Mutating a minibinder against a putative Streptomyces membrane protein

The surface this binder covered was a patch of strands and neighbouring loops on a putative membrane protein from Streptomyces, with aromatic and aliphatic side chains lying among charged ones. The binder had 66 residues. All structures and binding changes here were computed, and none was measured in the lab.

Target sequence, possibly a single domain: MSLSFRNSYRTLVSVAYIKRFPNCPEGWLKRGWWNIQPGATVTVDGANVSAVNRFWYFHAEATDGAVWAGPIVTCVTNNAFEWCLNRCDPPTRNEGFREFDVNGFTNFTINLTP

Starting binder: YKKYFFSYEESKKAVEYLKKNGLVKEFQRYLKKRYGMDVPENEIKDFRRLIILPYALEFLEERKKQ

Modelled complex:
Amino acid sequence: MSLSFRNSYRTLVSVAYIKRFPNCPEGWLKRGWWNIQPGATVTVDGANVSAVNRFWYFHAEATDGAVWAGPIVTCVTNNAFEWCLNRCDPPTRNEGFREFDVNGFTNFTINLTP
Amino acid sequence: YKKYFFSYEESKKAVEYLKKNGLVKEFQRYLKKRYGMDVPENEIKDFRRLIILPYALEFLEERKKQ
Repeated sequence: MSLSFRNSYRTLVSVAYIKRFPNCPEGWLKRGWWNIQPGATVTVDGANVSAVNRFWYFHAEATDGAVWAGPIVTCVTNNAFEWCLNRCDPPTRNEGFREFDVNGFTNFTINLTP
Repeated sequence: YKKYFFSYEESKKAVEYLKKNGLVKEFQRYLKKRYGMDVPENEIKDFRRLIILPYALEFLEERKKQ
């Protein structure tokens, strides 16, 4: 059971994601970064991806400036982080996350393509 | 969607207002008509989707203008 990202882009891609997480005051947890080489697949979460909520969010950014983003803006930091949604310890930057639906599956892989 | 930043707390209050005032169905229709989104009522009421929260604020603001 897992959430994975596959890097089908030509440069290294760094990934952050947001999941439903009742233990946070806001009910959401954001985690980054996984640095994924071209052609590699990395497992970022070992859970049954539908066990708590089917809707997840991700942001990905490539070293050449390509971005996979969306309208859910929240703060992140350059170092590795595991923050409840409203946590923003400086230095931070604001990045947009996009929704994906794991649709009741126990495993899910996002393919990052050009 | 750069530069758009929403307040989770404001958005949550907006959804709670929709629930208390019987507006969840009306908001569901708004999402469908305006954005083509088919969102079941339970996904709205249970805060299962972050992406719709800014739209709850938008919906209430537009309702006040009318």

Each candidate was made from the best design so far, the current lead, and compared with it. Mutations always refer to the binder.

1. When I51T + P54Y was introduced, the predicted complex was tighter. Both positions sat in helix 4. I51 had rested against target P71, I72 and E99, whereas T51 hydrogen-bonded to E99. P54 had made no lasting contact, and Y54 took over the P71 and I72 surface. Pairing a hydroxyl with the acid and a ring with the nonpolar patch plausibly helped, though their shares could not be separated. Both were carried forward.

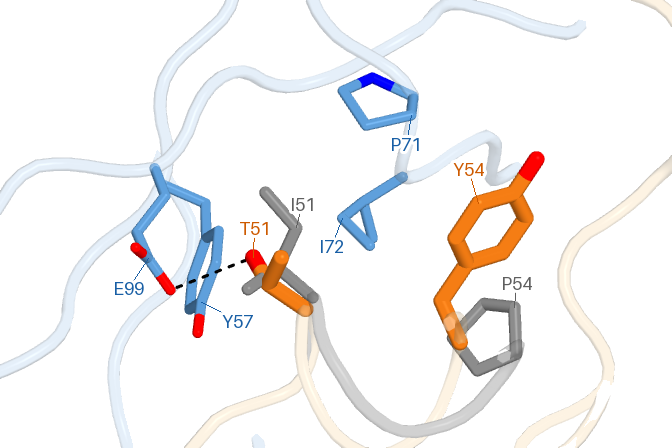
I51T + P54Y near target Y57, P71, I72 and E99, with old side chains gray, new ones orange and target residues blue. In every panel, a dashed line is a polar contact in that particular model; the text counts only contacts that most of the models share.

2. F47Y + R49Y, both in the loop before helix 4, sent predicted affinity sharply down, and the binder could not be placed reliably. F47 had hydrogen-bonded to target R20 through its backbone, while R49 had lain against target F55 and formed a salt bridge with E99. Tyrosine cannot supply that positive charge, which made R49Y the likelier culprit.

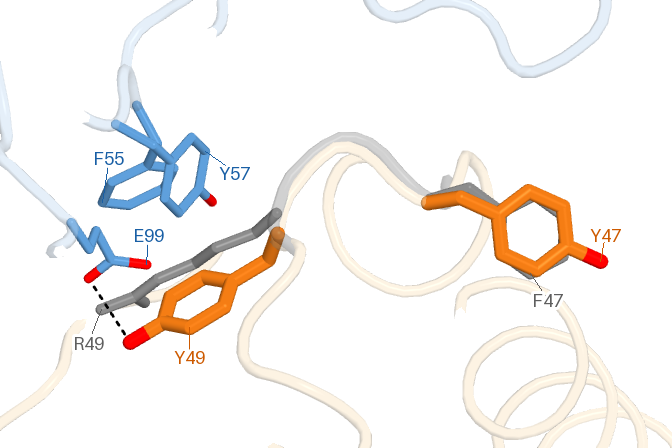
F47Y + R49Y with target F55, Y57 and E99.

3. With R48N, the binder likely ranked above the current lead. In this loop, R48 had offered only a backbone hydrogen bond to target N53. N48 kept it, nestled against N53 and added a hydrogen bond to target R20. A neutral amide probably suited that arginine better than another positive charge did. The mutation was kept.

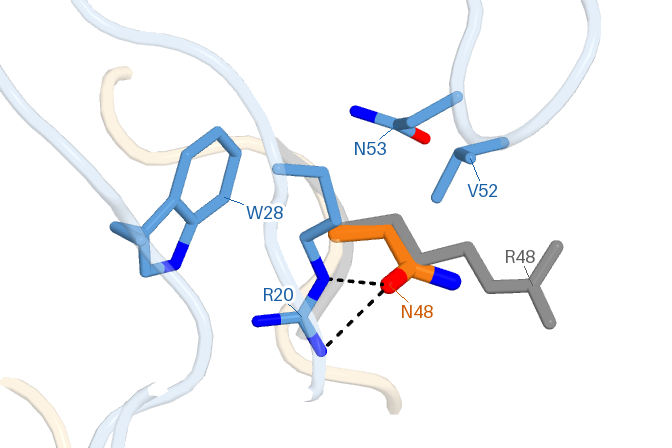
R48N with target R20, W28, V52 and N53.

4. Against the target, F5S + N48D made for a worse predicted binder. F5, in the N-terminal loop, had covered target T74 and N94, which serine only grazed. D48 kept the backbone bond to target N53 and formed a salt bridge with R20, but no longer sat snugly against N53. Lost packing at either site may have outweighed the new charge pair.

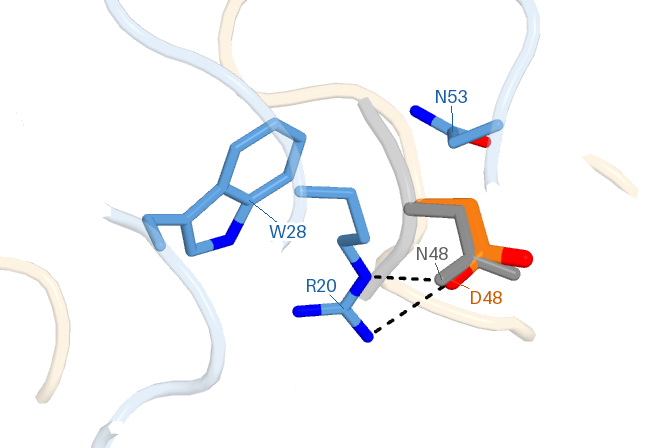
N48D with target R20, W28 and N53.

5. Y8R + L50A was a large predicted loss for binding, leaving no dependable binding mode. Y8, in helix 1, had leaned on target E26, W28 and L85 and hydrogen-bonded to the E26 backbone. L50, in helix 4, had nested among target W28, Y57 and I72. Stripping hydrophobic cover from both neighbours of W28 was a plausible cause.

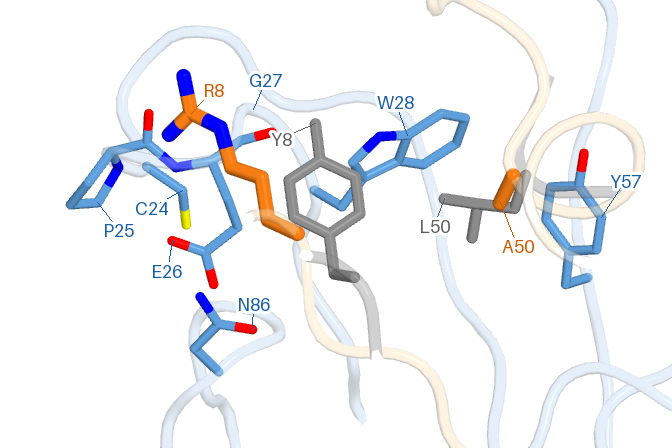
Y8R + L50A laid onto the earlier pose, near target E26, W28, Y57 and N86.

6. Once S7N + F47L was in, the modelled complex was tighter. Both were loop positions. Neither serine nor asparagine at 7 held a steady contact, and L47 only brushed target R20 and W28, as F47 had by then. Binder F5 picked up target C75, but the contacts did not really explain the gain. This became the current lead.

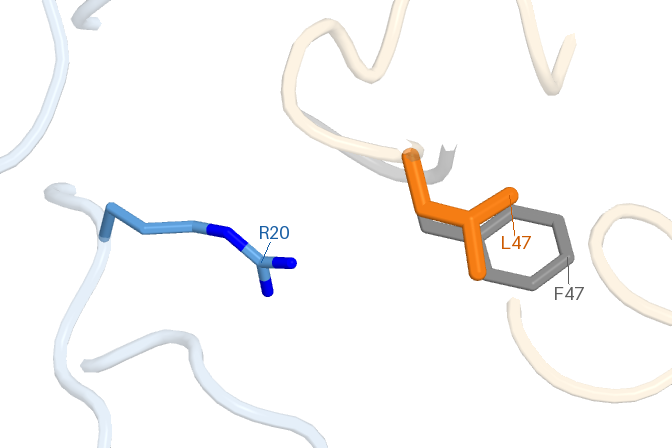
F47L beside target R20.

7. For R49V, predicted affinity fell steeply. Valine still touched target F55 but lost the packing and salt bridge with E99. Farther off, binder Y8 let go of target L85 and the E26 backbone, and binder E9 lost a hydrogen bond to target N86. This single mutation suggested that arginine's reach and charge helped seat the wider interface.

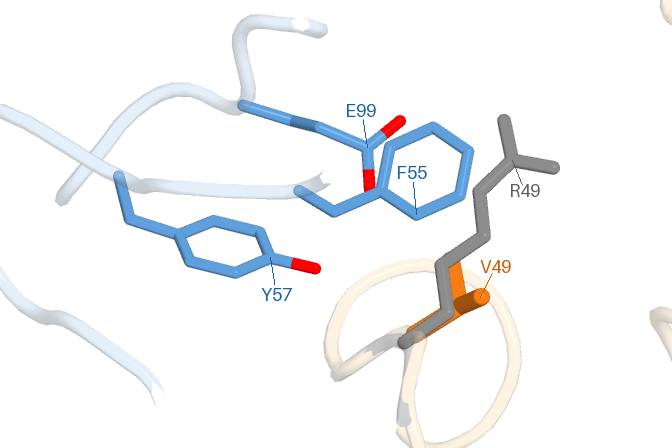
R49V with target F55, Y57 and E99.

8. With K2L + T51Y, the binder likely ranked far below the current lead. Loop position 2 stayed off the target either way. Y51 pressed against target I72 and E99 in place of threonine's hydrogen bond to E99. The binder shifted, with its F6 gaining contacts while its F5 left target T74, C75 and N94. The ring was probably too bulky for this spot.

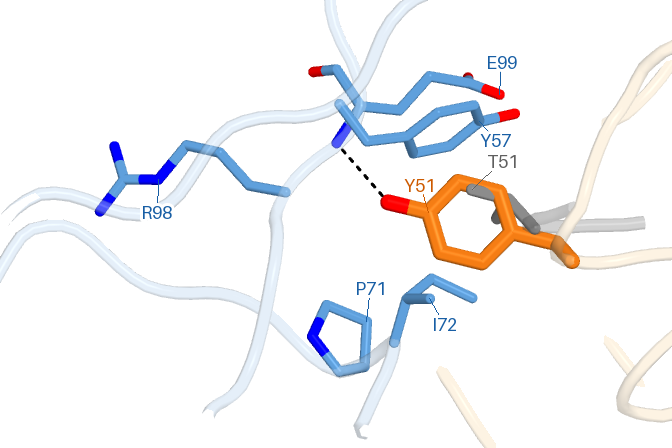
T51Y with target Y57, P71, I72, R98 and E99.

9. R49Y + L50Y made for a much worse predicted binder, with no trustworthy placement. It removed the salt bridge to target E99 and put a larger, more polar side chain where leucine had fitted among target W28, Y57 and I72. Given R49V, losing the arginine might have been enough, so the cost of L50Y remained unknown.

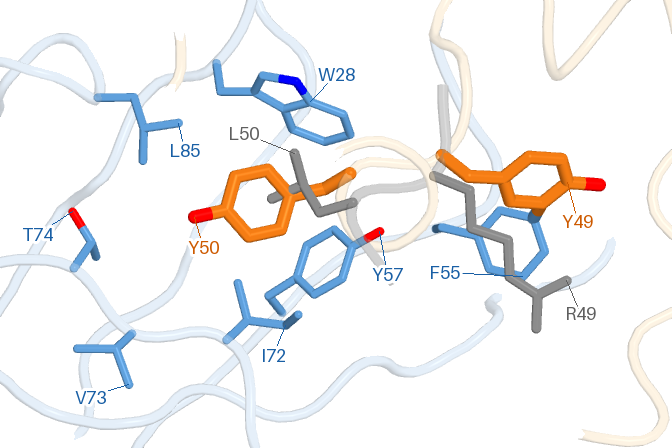
R49Y + L50Y with target W28, F55, Y57, I72 and L85.

10. N48S + T51S was a heavy loss for binding in the prediction. S48 kept the backbone bond to target N53 but gave up the N53 packing and the hydrogen bond to R20. S51 still bonded to target E99. Binder F5 and F6 also lost contacts along target V73 to C75. Position 48 showed the clearer damage, though threonine's missing methyl could have mattered too.

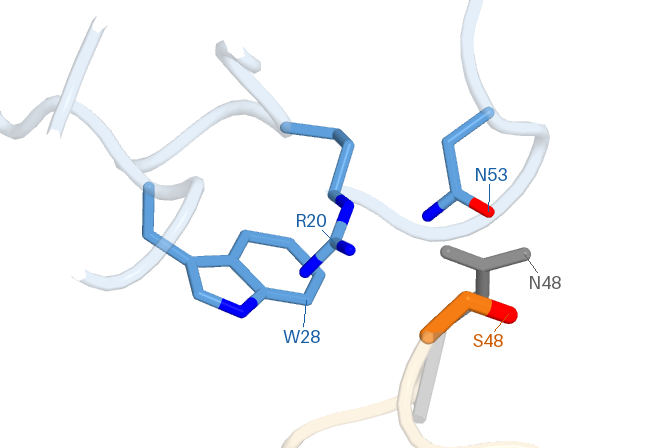
N48S with target R20, W28 and N53.

11. When F6D was introduced, the predicted complex was much weaker. In the N-terminal loop, F6 had lain on target I72 and made a backbone-to-backbone hydrogen bond with V73. Aspartate held neither, and the binder moved, its Y4 taking up target V73 and T74 as its F5 lost contacts. A charge presumably suited I72 poorly, and the ring may have held the backbone in register.

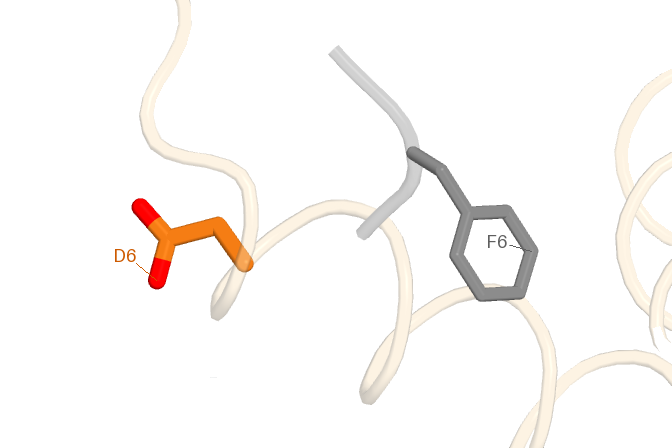
F6D with the old binder laid onto the new pose and no target residue close enough to draw.

12. After F6N + L50S, expected affinity dropped a long way and no credible complex emerged. Both hydrophobic side chains had touched target I72, and L50 had also met W28 and Y57. Small polar replacements probably left that surface poorly covered, although the pair did not reveal which mattered more.

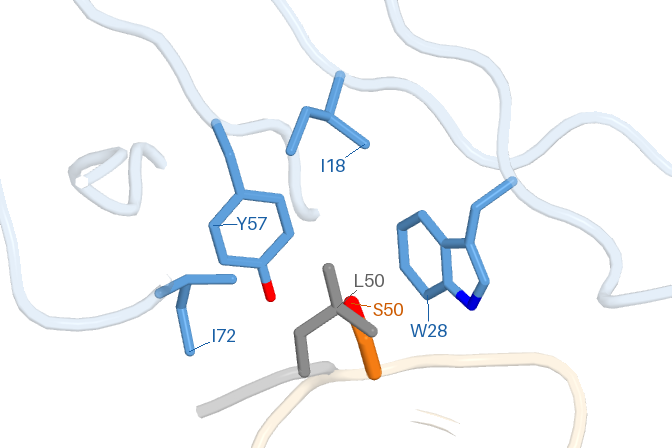
L50S laid onto the earlier pose, with target I18, W28, Y57 and I72.

13. With Y1F + Y8E, the binder likely fell far behind the current lead. Y1, at the N-terminus, had rested on target A69, G70 and G96, while F1 found no steady partner. E8 traded tyrosine's contacts with target E26, W28 and L85 for a salt bridge to R20. The binder shifted, and its F6 left target I72. As with N48D, pairing an acid with R20 did not rescue the candidate.

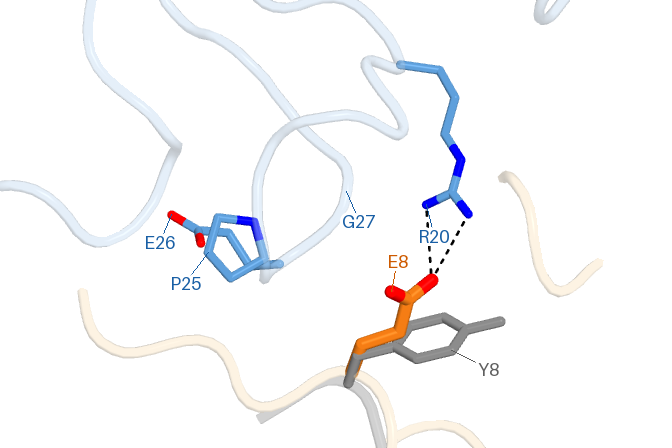
Y8E near target R20, P25, E26 and G27, with the old binder laid onto the new pose.

14. Against the target, K2Q + L50E gave a far poorer predicted binder that could not be docked with any certainty. K2 had held no regular contact, so suspicion fell on L50E. Burying a carboxylate among target W28, Y57 and I72 would be costly, since it would shed water without finding a countercharge.

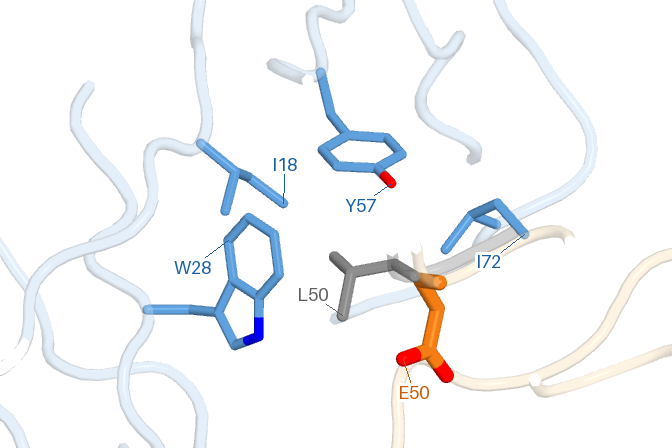
L50E with target I18, W28, Y57 and I72.

15. L47W + R49K was a major predicted loss, again with no reliable placement. L47 had only skimmed target R20 and W28, and tryptophan may have crowded that loop. Lysine kept the charge that R49 had offered target E99 but lacked its flat, multiply hydrogen-bonding guanidinium group. Either mutation could have been responsible.

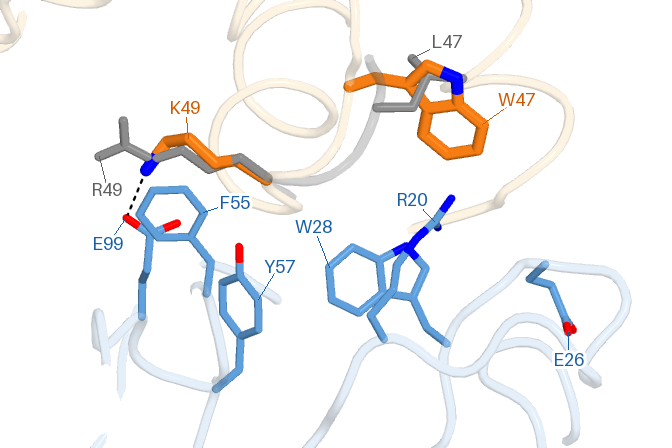
L47W + R49K with target R20, W28, F55, Y57 and E99.

16. When E43I + D46Y went into helix 3, the modelled complex was far weaker. E43 had formed a salt bridge with target R54 and touched F55, and D46 had been just within reach of target R20. Neither replacement engaged the target consistently. Removing two acids near target arginines may have spoiled the charge match.

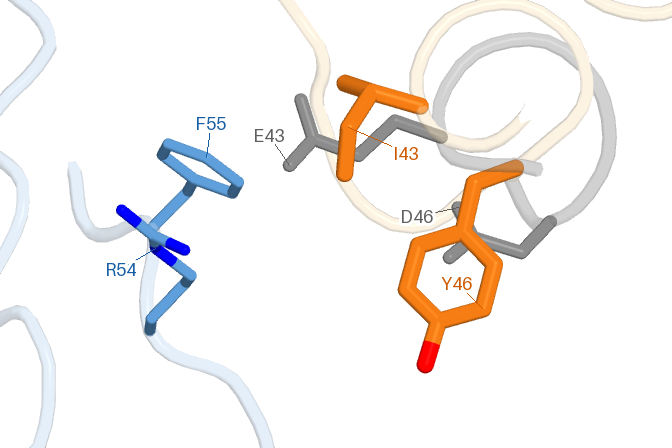
E43I + D46Y with target R54 and F55.

17. Y4R + F5V moved predicted affinity up. Loop position 4 only grazed target V73, before and after. V5 kept target V73 and N94 but gave up the contacts F5 had with T74 and C75, so the contacts offered no clear reason for the gain. Set beside F5S, it hinted that position 5 needed some nonpolar bulk, though not a ring. Both mutations were carried forward.

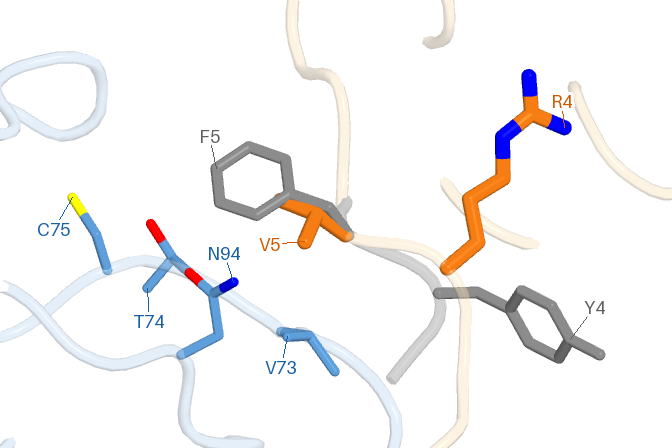
Y4R + F5V with target V73, T74, C75 and N94.

18. With Y1L + Y8R, the binder likely ranked far below the current lead. L1 lost tyrosine's contacts with target A69 and G96. R8 still touched target E26 and bonded to its backbone, but lost W28 and L85 and brought a positive charge close to R20. Repulsion may have contributed, yet Y8E had also been in a poor candidate, making the missing tyrosines the common thread.

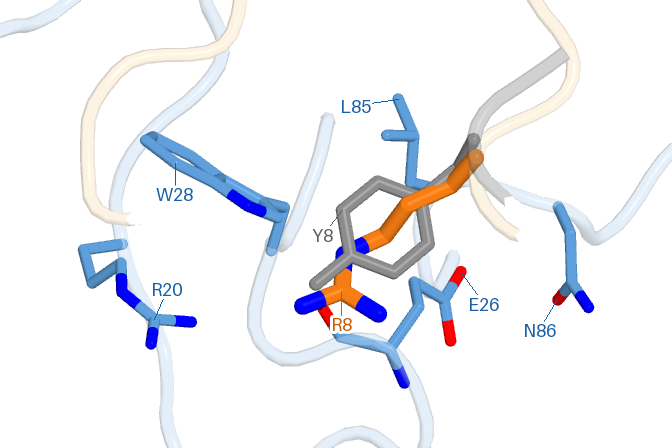
Y8R with target R20, E26, W28, L85 and N86.

The best design overall was candidate 17, carrying Y4R + F5V + S7N + F47L + R48N + I51T + P54Y. It was predicted to bind far better than the starting design, with a confidently modelled interface.

Final binder: YKKRVFNYEESKKAVEYLKKNGLVKEFQRYLKKRYGMDVPENEIKDLNRLTILYYALEFLEERKKQ

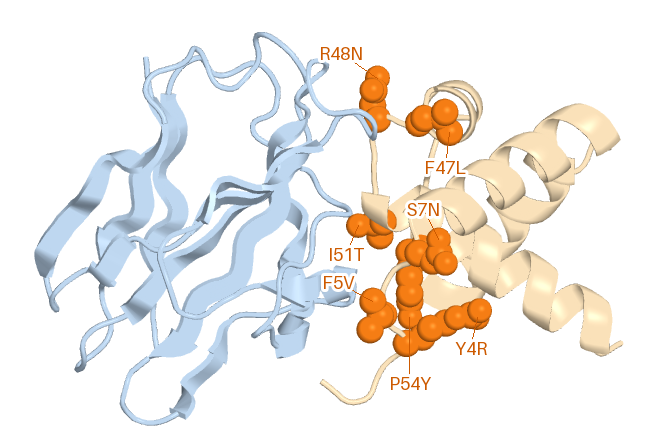
The whole final complex, with the target pale blue, the binder pale orange and side chains that differ from the start as orange spheres.

The predictions favored hydrophobic cover over target W28, Y57, P71 and I72, supplied by binder F6, Y8, L50 and Y54. Around it, they favored specific polar partners: binder R49 and T51 for target E99, a neutral N48 for target R20 and N53, and probably an acid at binder 43 near target R54. The clearest evidence came from single mutations at binder 6, 48 and 49, while Y1, Y8 and L50 were only ever changed in pairs. Binder position 5 accepted a smaller nonpolar side chain, and 4, 7 and 47 also tolerated change.

On these predictions, the things to avoid were small or charged replacements at binder 6, 8 and 50, replacing Y1 or R49, a bulky ring at 51, and giving up packing for a salt bridge to target R20.